# Design review: a nanobody against peroxiredoxin-6

The starting design was a nanobody modelled against a patch of helices and loops on the antioxidant enzyme peroxiredoxin-6. All structures and binding outcomes here were computer predictions, not measurements.

Target sequence: MPGGLLLGDEAPNFEANTTIGRIRFHDFLGDSWGILFSHPRDFTPVCTTELGRAAKLAPEFAKRNVKLIALSIDSVEDHLAWSKDINAYNGETPTEKLPFPIIDDKGRDLAILLGMLDPVEKDDNNMPVTARVVFIFGPDKKLKLSILYPATTGRNFDEILRVVDSLQLTGTKPVATPVDWKKGESVMVVPTLSEEEAKQCFPKGVFTKELPSGKKYLRYTPQP

Starting design: QVQLQESGGGLVQAGGSLRLSCAASAALFDLFKVGWYRQAPGKERAAAAAAILGGFIFAADSVKGRFTISRDNAKNTVYLQMNSLKPEDTAVYYCAASRGRFSPLEYWGQGTQVTVSS

A model of the two together, with the target as the first chain:
């Protein structure tokens, strides 16, 4: 069944049962950025390490006005019990509490709607499970970035934090972040700004790399 | 896809004011760059007078302090307030826009004539 989100799509305003009770997605997000991330199954090794890292980084996401919410096909009861393992993995007291809720998508309705199902991975009843999907929504409820990983590749949450920094910077400035960019490093002036426009926008300076073509599109500026 | 329609041009004495309007058929939130470009008599190409560039306001040096660009997202309209007009401001004024950060100006209005008499 076809589904999924493309860049610029508005997030569906679904209701879901979660570890913090029933939510309506847009009400949960409020005016914040939102990250909805799926994992295949509770009580498995890669998933435990991933949600452990997400929990460790939750303060960094909060500083950026980003709310986290997870999803799998497991029950709320499983999510709560599993949270003890996640907290223990982190060296914390093994409570049922995490700094973000986890959605119960046992029926796969949300995974189908959002295009999160793994094409090959199944549970014990031969029913599909979710892939390792990350959706980043802006305060406007529109999809800004997505990441899709197979079950065998754990996600890098430092990378998720890095791309949030890029999205928030580039959303308000006529810049783009270059390859391997880290917060604080120089950025690229978008090629459609004239020299006059760039000079006015970037008073710290614009530095043009000379290229064999003679074209002057490779322009850098200190992070504004 | 995006239609832009200018209004508000006309004949005005030097030192006077005009306000140009540009109505857009799409939400202004979806436009990265939107602005006013003017083609003076005898010139081959329009040059930027003032533009909104994502979060920045640009104004050419020749109009800085005299022209103010603004937008009303509820009306999908971009305005150019032109004060202290000079004969050198005589031109056809075009509203133009692009959606993408890497896209050239994709959409152009038909233009509105501004004539400043001395």
């Amino acid at each position: 069944m076809p589904g999924g989100l493309l860049l610029g799509d508005e997030a569906p305003n679904f209701e879901a049962n979660t570890t913090i009770g029933r939510i309506r997605f847009h009400d949960f997000l409020g005016d914040s950025w939102g990250i909805l991330f799926s994992h295949p199954r509770d009580f498995t090794p890669v998933c435990t390490t991933e949600l452990g890292r997400a929990a460790k980084l939750a303060p960094e996401f909060a500083k950026r006005n980003v709310k986290l919410i997870a999803l799998s096909i497991d029950s709320v009861e499983d999510h709560l019990a599993w949270s003890k393992d996640i907290n223990a993995y982190n060296g914390e007291t093994p409570t049922e509490k995490l700094p973000f809720p986890i959605i119960d998508d046992k029926g796969r309705d949300l995974a189908i709607l959002l295009g999160m199902l793994d094409p090959v991975e199944k549970d014990d009843n031969n029913m599909p499970v979710t892939a390792r999907v990350v959706f980043i929504f802006g305060p406007d409820k529109k999809l800004k970035l997505s990441i899709l990983y197979p079950a065998t590749t754990g996600r890098n949450f430092d990378e998720i934090l890095r791309v949030v920094d890029s999205l928030q910077l580039t959303g308000t400035k006529p810049v783009a972040t270059p390859v391997d960019w880290k917060k604080g490093e120089s950025v690229m002036v978008v090629p459609t700004l004239s020299e006059e426009e760039a000079k006015q926008c970037f008073p710290k300076g614009v530095f043009t790399k000379e290229l064999p073509s003679g074209k002057k599109y490779l322009r850098y500026t200190p992070q504004p | 896809q995006v239609q832009l329609q200018e209004s508000g041009g006309g004949l005005v004495q030097a030192g006077g004011s005009l306000r140009l309007s540009c109505a857009a058929s799409a939400a202004l939130f979806d436009l990265f760059k939107v602005g006013w470009y003017r083609q003076a008599p005898g010139k081959e190409r329009a040059a930027a007078a003032a533009a909104i560039l994502g979060g920045f306001i640009f104004a050419a040096d020749s109009v800085k302090g005299r022209f103010t660009i603004s937008r009303d997202n509820a009306k999908n309209t971009v305005y150019l307030q032109m004060n202290s007009l000079k004969p050198e401001d005589t031109a056809v004024y075009y509203c133009a826009a692009s959606r993408g950060r890497f896209s050239p100006l994709e959409y152009w209005g038909q233009g509105t004539q501004v004539t400043v008499s001395s």

Numbering is sequential along each chain, not by antibody convention. In the binder's CDR1, D30 and K33 formed salt bridges with target K142 and E197, and F32 rested on target P174. CDR2 laid L53, F56 and F58 across target K173, P174, E196, E197, Q200 and C201. In CDR3, R101 hydrogen-bonded to the target's backbone and F102 met target P191. Each step modified the parent, the best design up to then.

## Step 1: R101N

Binder R101 hydrogen-bonded to the backbone of target T170 and K173, and through its own backbone to T192. In simulations, R101N was predicted to bind far less favorably than the parent and was dropped. No reliable pose emerged, leaving the cause uncertain.

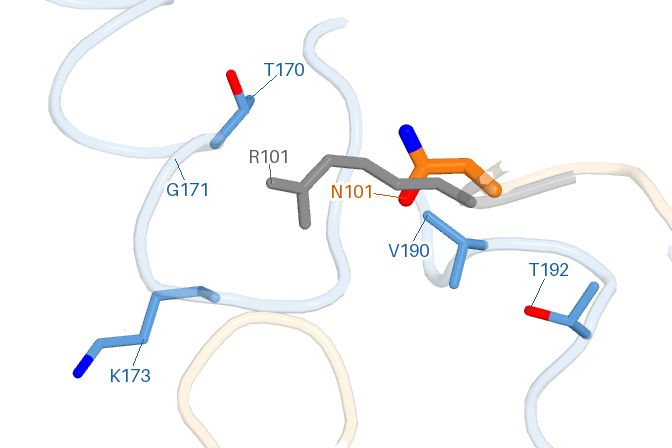
R101N beside target T170, K173 and T192, with the old side chain gray, the new one orange and target residues blue. The close-ups each come from a single predicted structure, whose polar contacts are dashed; only those that persist from model to model count as bonds in the text.

## Step 2: G55D

G55, in CDR2, only grazed target T172. My read of the prediction was a probable gain in affinity, and G55D was kept. D55 packed against T172, hydrogen-bonded to it through both backbone and side chain, and formed a salt bridge with target K173. Placing a carboxylate beside that lysine likely helped anchor the loop.

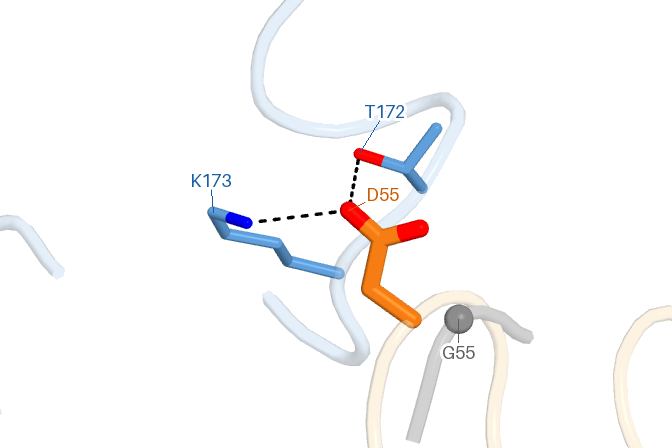
G55D beside target T172 and K173.

## Step 3: D55Q and F58K

Binder D55 held target T172 and K173, while F58 lay against target E196, E197 and Q200. With both replacements, the modelled binder appeared to bind far less tightly, so the parent stayed. There was no dependable pose to inspect; losing the charge, the ring or both could have been responsible.

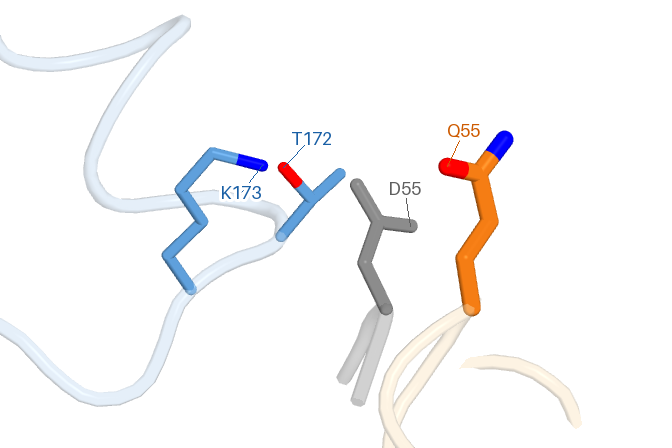
D55Q, laid onto the parent's pose, beside target T172 and K173.

## Step 4: F32W, F56N and F58Y

Binder F32 covered target T172 through P174, F56 touched K173, P174, C201 and F202, and F58 touched E196, E197 and Q200. The set seemed to diminish predicted affinity sharply and was discarded. W32 lost T172, Y58 lost E196, and N56 traded its packing for a hydrogen bond to the T172 backbone. Binder D55 also lost its salt bridge, so the damage may have had several sources.

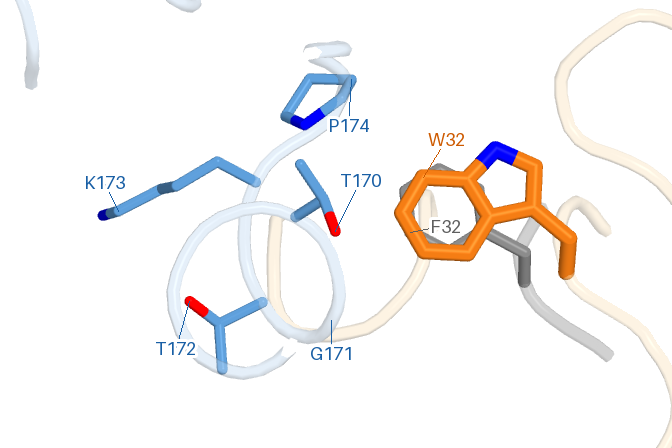
F32W beside target T170 through P174.

## Step 5: F29S and F102Y

F29, in CDR1, had no lasting target contact, and F102 sat on target P191. The variant was predicted to bind more favorably and became the parent. S29 stayed out of contact and Y102 kept P191. Binder F32 gained target V190 and L193, and I52 gained P174, though some other contacts lapsed. This repacking may explain the gain, which neither replacement could claim alone.

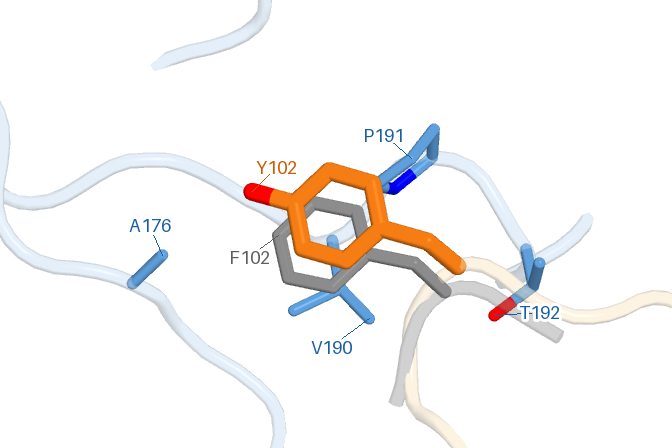
F102Y beside target A176, V190, P191 and T192.

## Step 6: K33R, L53I and R101T

Binder K33 bonded to target E197 and the T192 backbone, and L53 lay on T172 through P174. R101 made its original hydrogen bonds and touched target V190. I read the prediction as a probable gain, and all three were carried forward.

R33 kept the lysine's partners, while I53 settled against target P174, L193 and E197. T101 gave up the bonds to T170 and K173 but retained V190 and T192, so arginine was dispensable there in this combination. A better hydrophobic fit for isoleucine was one plausible contributor.

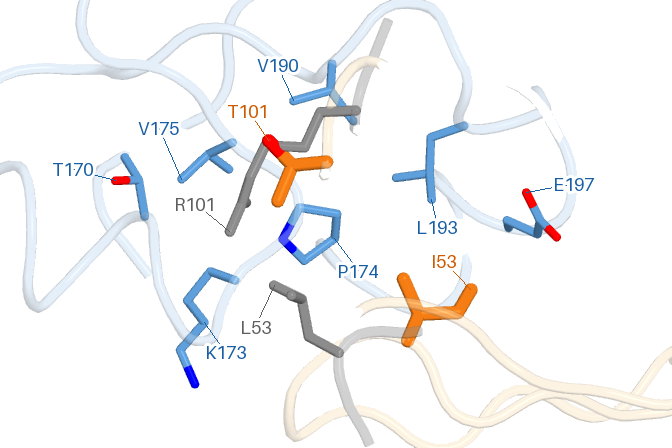
R101T and L53I among target T170, K173, P174, V190, L193 and E197.

## Step 7: D55G and S103T

Binder D55 engaged target T172 and K173, whereas S103, in CDR3, merely brushed T192. With this pair, predicted binding appeared much weaker, and the parent stood. G55 made no stable contact, binder F32 slipped off T172 and K173, and T103 remained peripheral. The missing aspartate was the likelier cause.

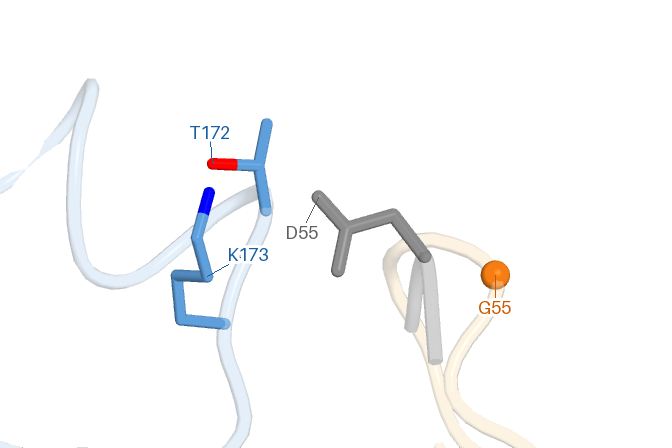
D55G beside target T172 and K173.

## Step 8: Y102T

Binder Y102 rested on target A176, V190 and P191. Y102T seemed to leave predicted affinity about intact, and the parent was retained. T102 touched only V190, and binder T101 lost its backbone bond to T192, suggesting that the lost contacts contributed little.

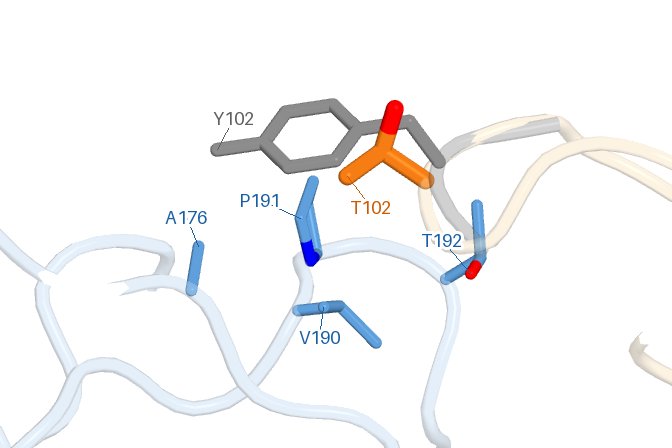
Y102T beside target A176, V190, P191 and T192.

## Step 9: F56Q and T101D

Binder F56 lay against target Q200 and C201, while T101 touched V190 and bonded to T192. The variant was predicted to bind less favorably than the parent and was set aside. Q56 kept only C201, and D101 only the backbone bond. Both more polar side chains lost packing, and either might have accounted for the decline.

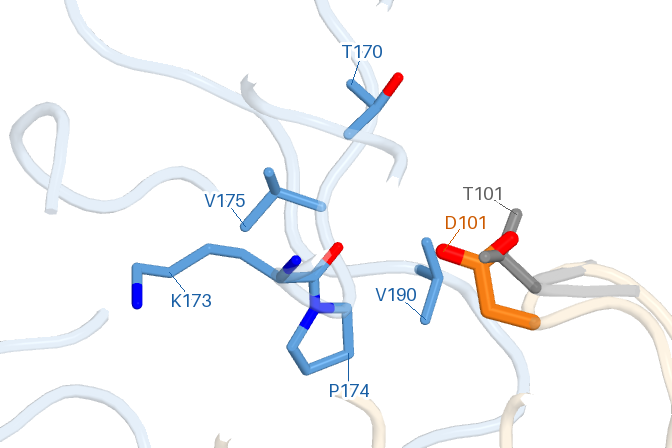
T101D beside target T170, K173, P174, V175 and V190.

## Step 10: I53T and S103D

Binder I53 contacted target P174, L193 and E197, and S103 skimmed T192. My read was a probable loss in computed affinity, so neither replacement was kept. T53 touched K173 and P174 instead, binder D55 stopped packing against T172, and D103 stayed marginal. Threonine may have been too small and polar for the isoleucine's site, though it was not tested alone.

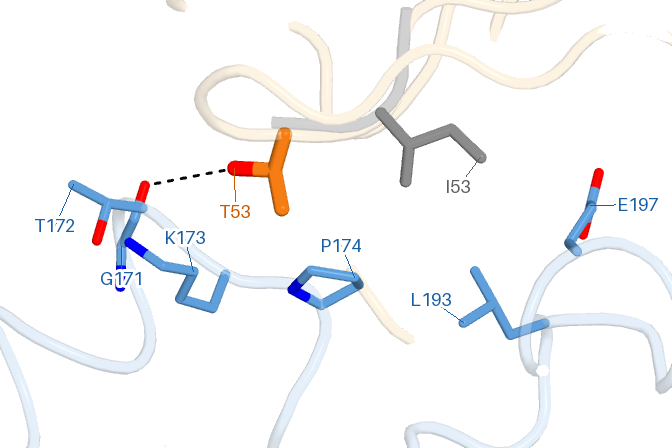
I53T beside target K173, P174, L193 and E197.

## Step 11: I53V, D55G and G100N

Binder I53 sat on target P174, L193 and E197, D55 held T172 and K173, and G100, in CDR3, had no regular partner. With these three, the modelled binder appeared to bind much less tightly, and the parent remained. V53 hardly reached the target, and neither G55 nor N100 made lasting contact. CDR2 had probably lost much of its grip.

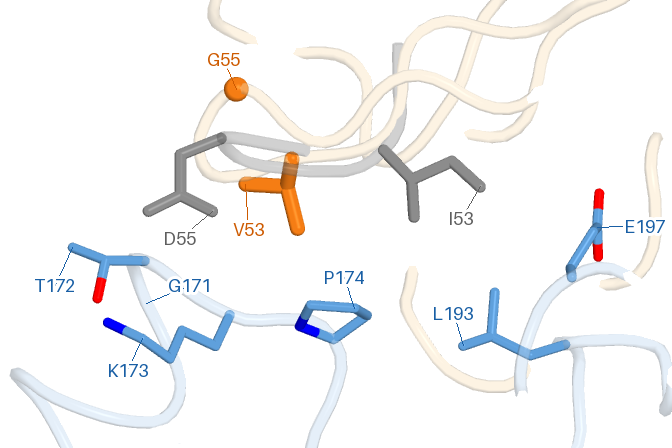
I53V and D55G beside target T172, K173, P174, L193 and E197.

## Step 12: D55G

Binder D55 packed and shared a backbone bond with target T172, and paired with K173. Alone, D55G seemed to diminish predicted affinity greatly and was rejected. Glycine only grazed T172, and binder F32 again lost T172 and K173, suggesting that aspartate also steadied neighboring contacts. This replacement could have sufficed for the losses in steps 7 and 11.

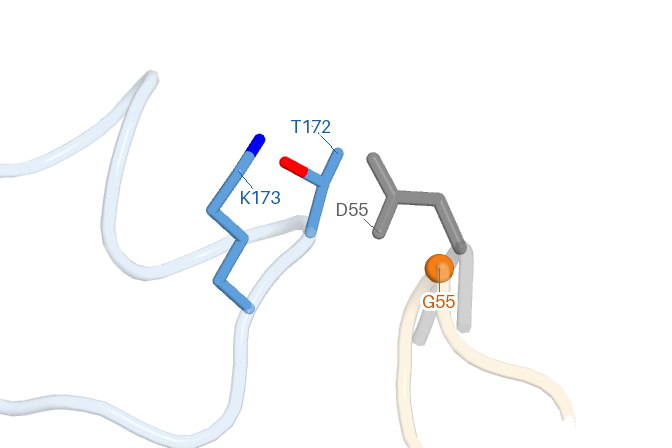
D55G beside target T172 and K173.

## Step 13: R33M and Y102T

Binder R33 bonded to target E197 and the T192 backbone, and Y102 covered A176, V190 and P191. In simulations the variant was predicted to bind far less favorably and was not adopted. It gave no trustworthy pose. Since Y102T alone had made little predicted difference, suspicion fell on methionine, which cannot form arginine's salt bridge.

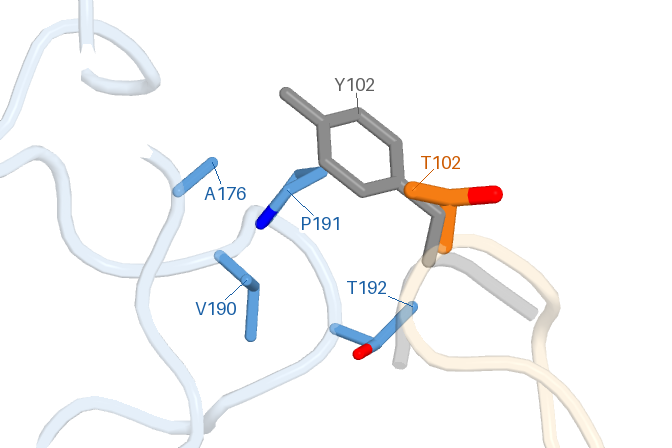
Y102T, laid onto the parent's pose, beside target A176, V190 and P191.

## Step 14: I53R

Binder I53 nestled against target P174, L193 and E197. I read the prediction for I53R as a probable loss, and isoleucine stayed. Rather than pairing with E197, R53 lay along target G171 through K173 and hydrogen-bonded to the T170 backbone. The pose shifted and binder D55 lost its backbone bond, suggesting that arginine was too long for the original site.

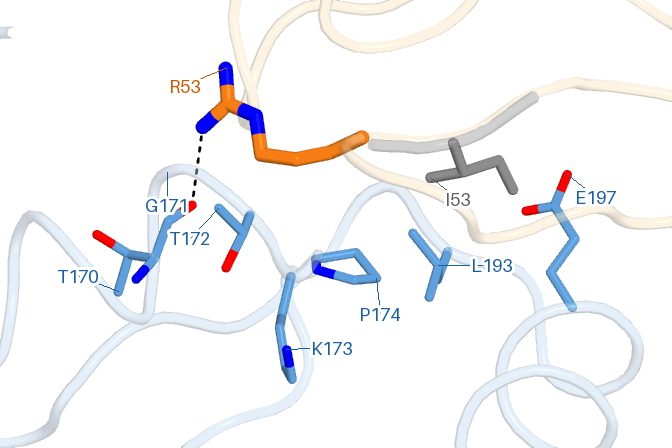
I53R beside target T170 through P174, L193 and E197.

## The resulting design: F29S, K33R, L53I, G55D, R101T and F102Y

The best design came from step 6. It was predicted to bind far better than the start, with moderate confidence in its interface.

Final design: QVQLQESGGGLVQAGGSLRLSCAASAALSDLFRVGWYRQAPGKERAAAAAAIIGDFIFAADSVKGRFTISRDNAKNTVYLQMNSLKPEDTAVYYCAASRGTYSPLEYWGQGTQVTVSS

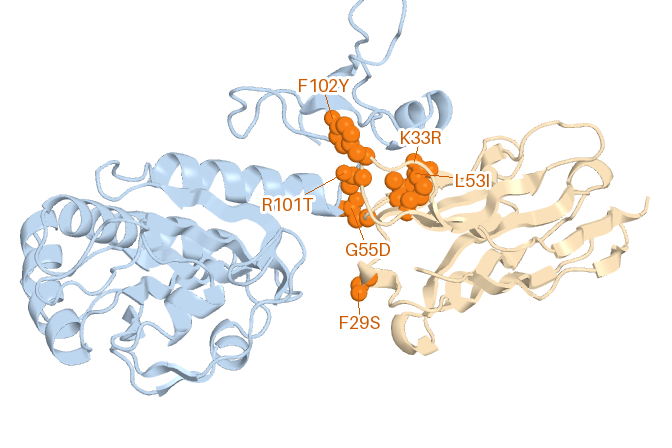
The final complex, with the target pale blue, the binder pale orange and side chains that differ from the start as orange spheres.

## What this target wants

The predictions most clearly favored aspartate at binder position 55, facing target T172 and K173. They also favored isoleucine at 53, against target P174 and L193. Evidence from combined replacements supported a positive side chain at 33 for target E197, and phenylalanines at 32, 56 and 58 to cover target T172 through P174 and the helix around Q200. Threonine suited binder position 101, beside target V190, while 102 accepted tyrosine or threonine.

The predictions argued against glycine at 55, arginine at 53 and asparagine at 101. Less directly, they discouraged removing the charge at 33 or putting polar side chains at 53, 56 and 58.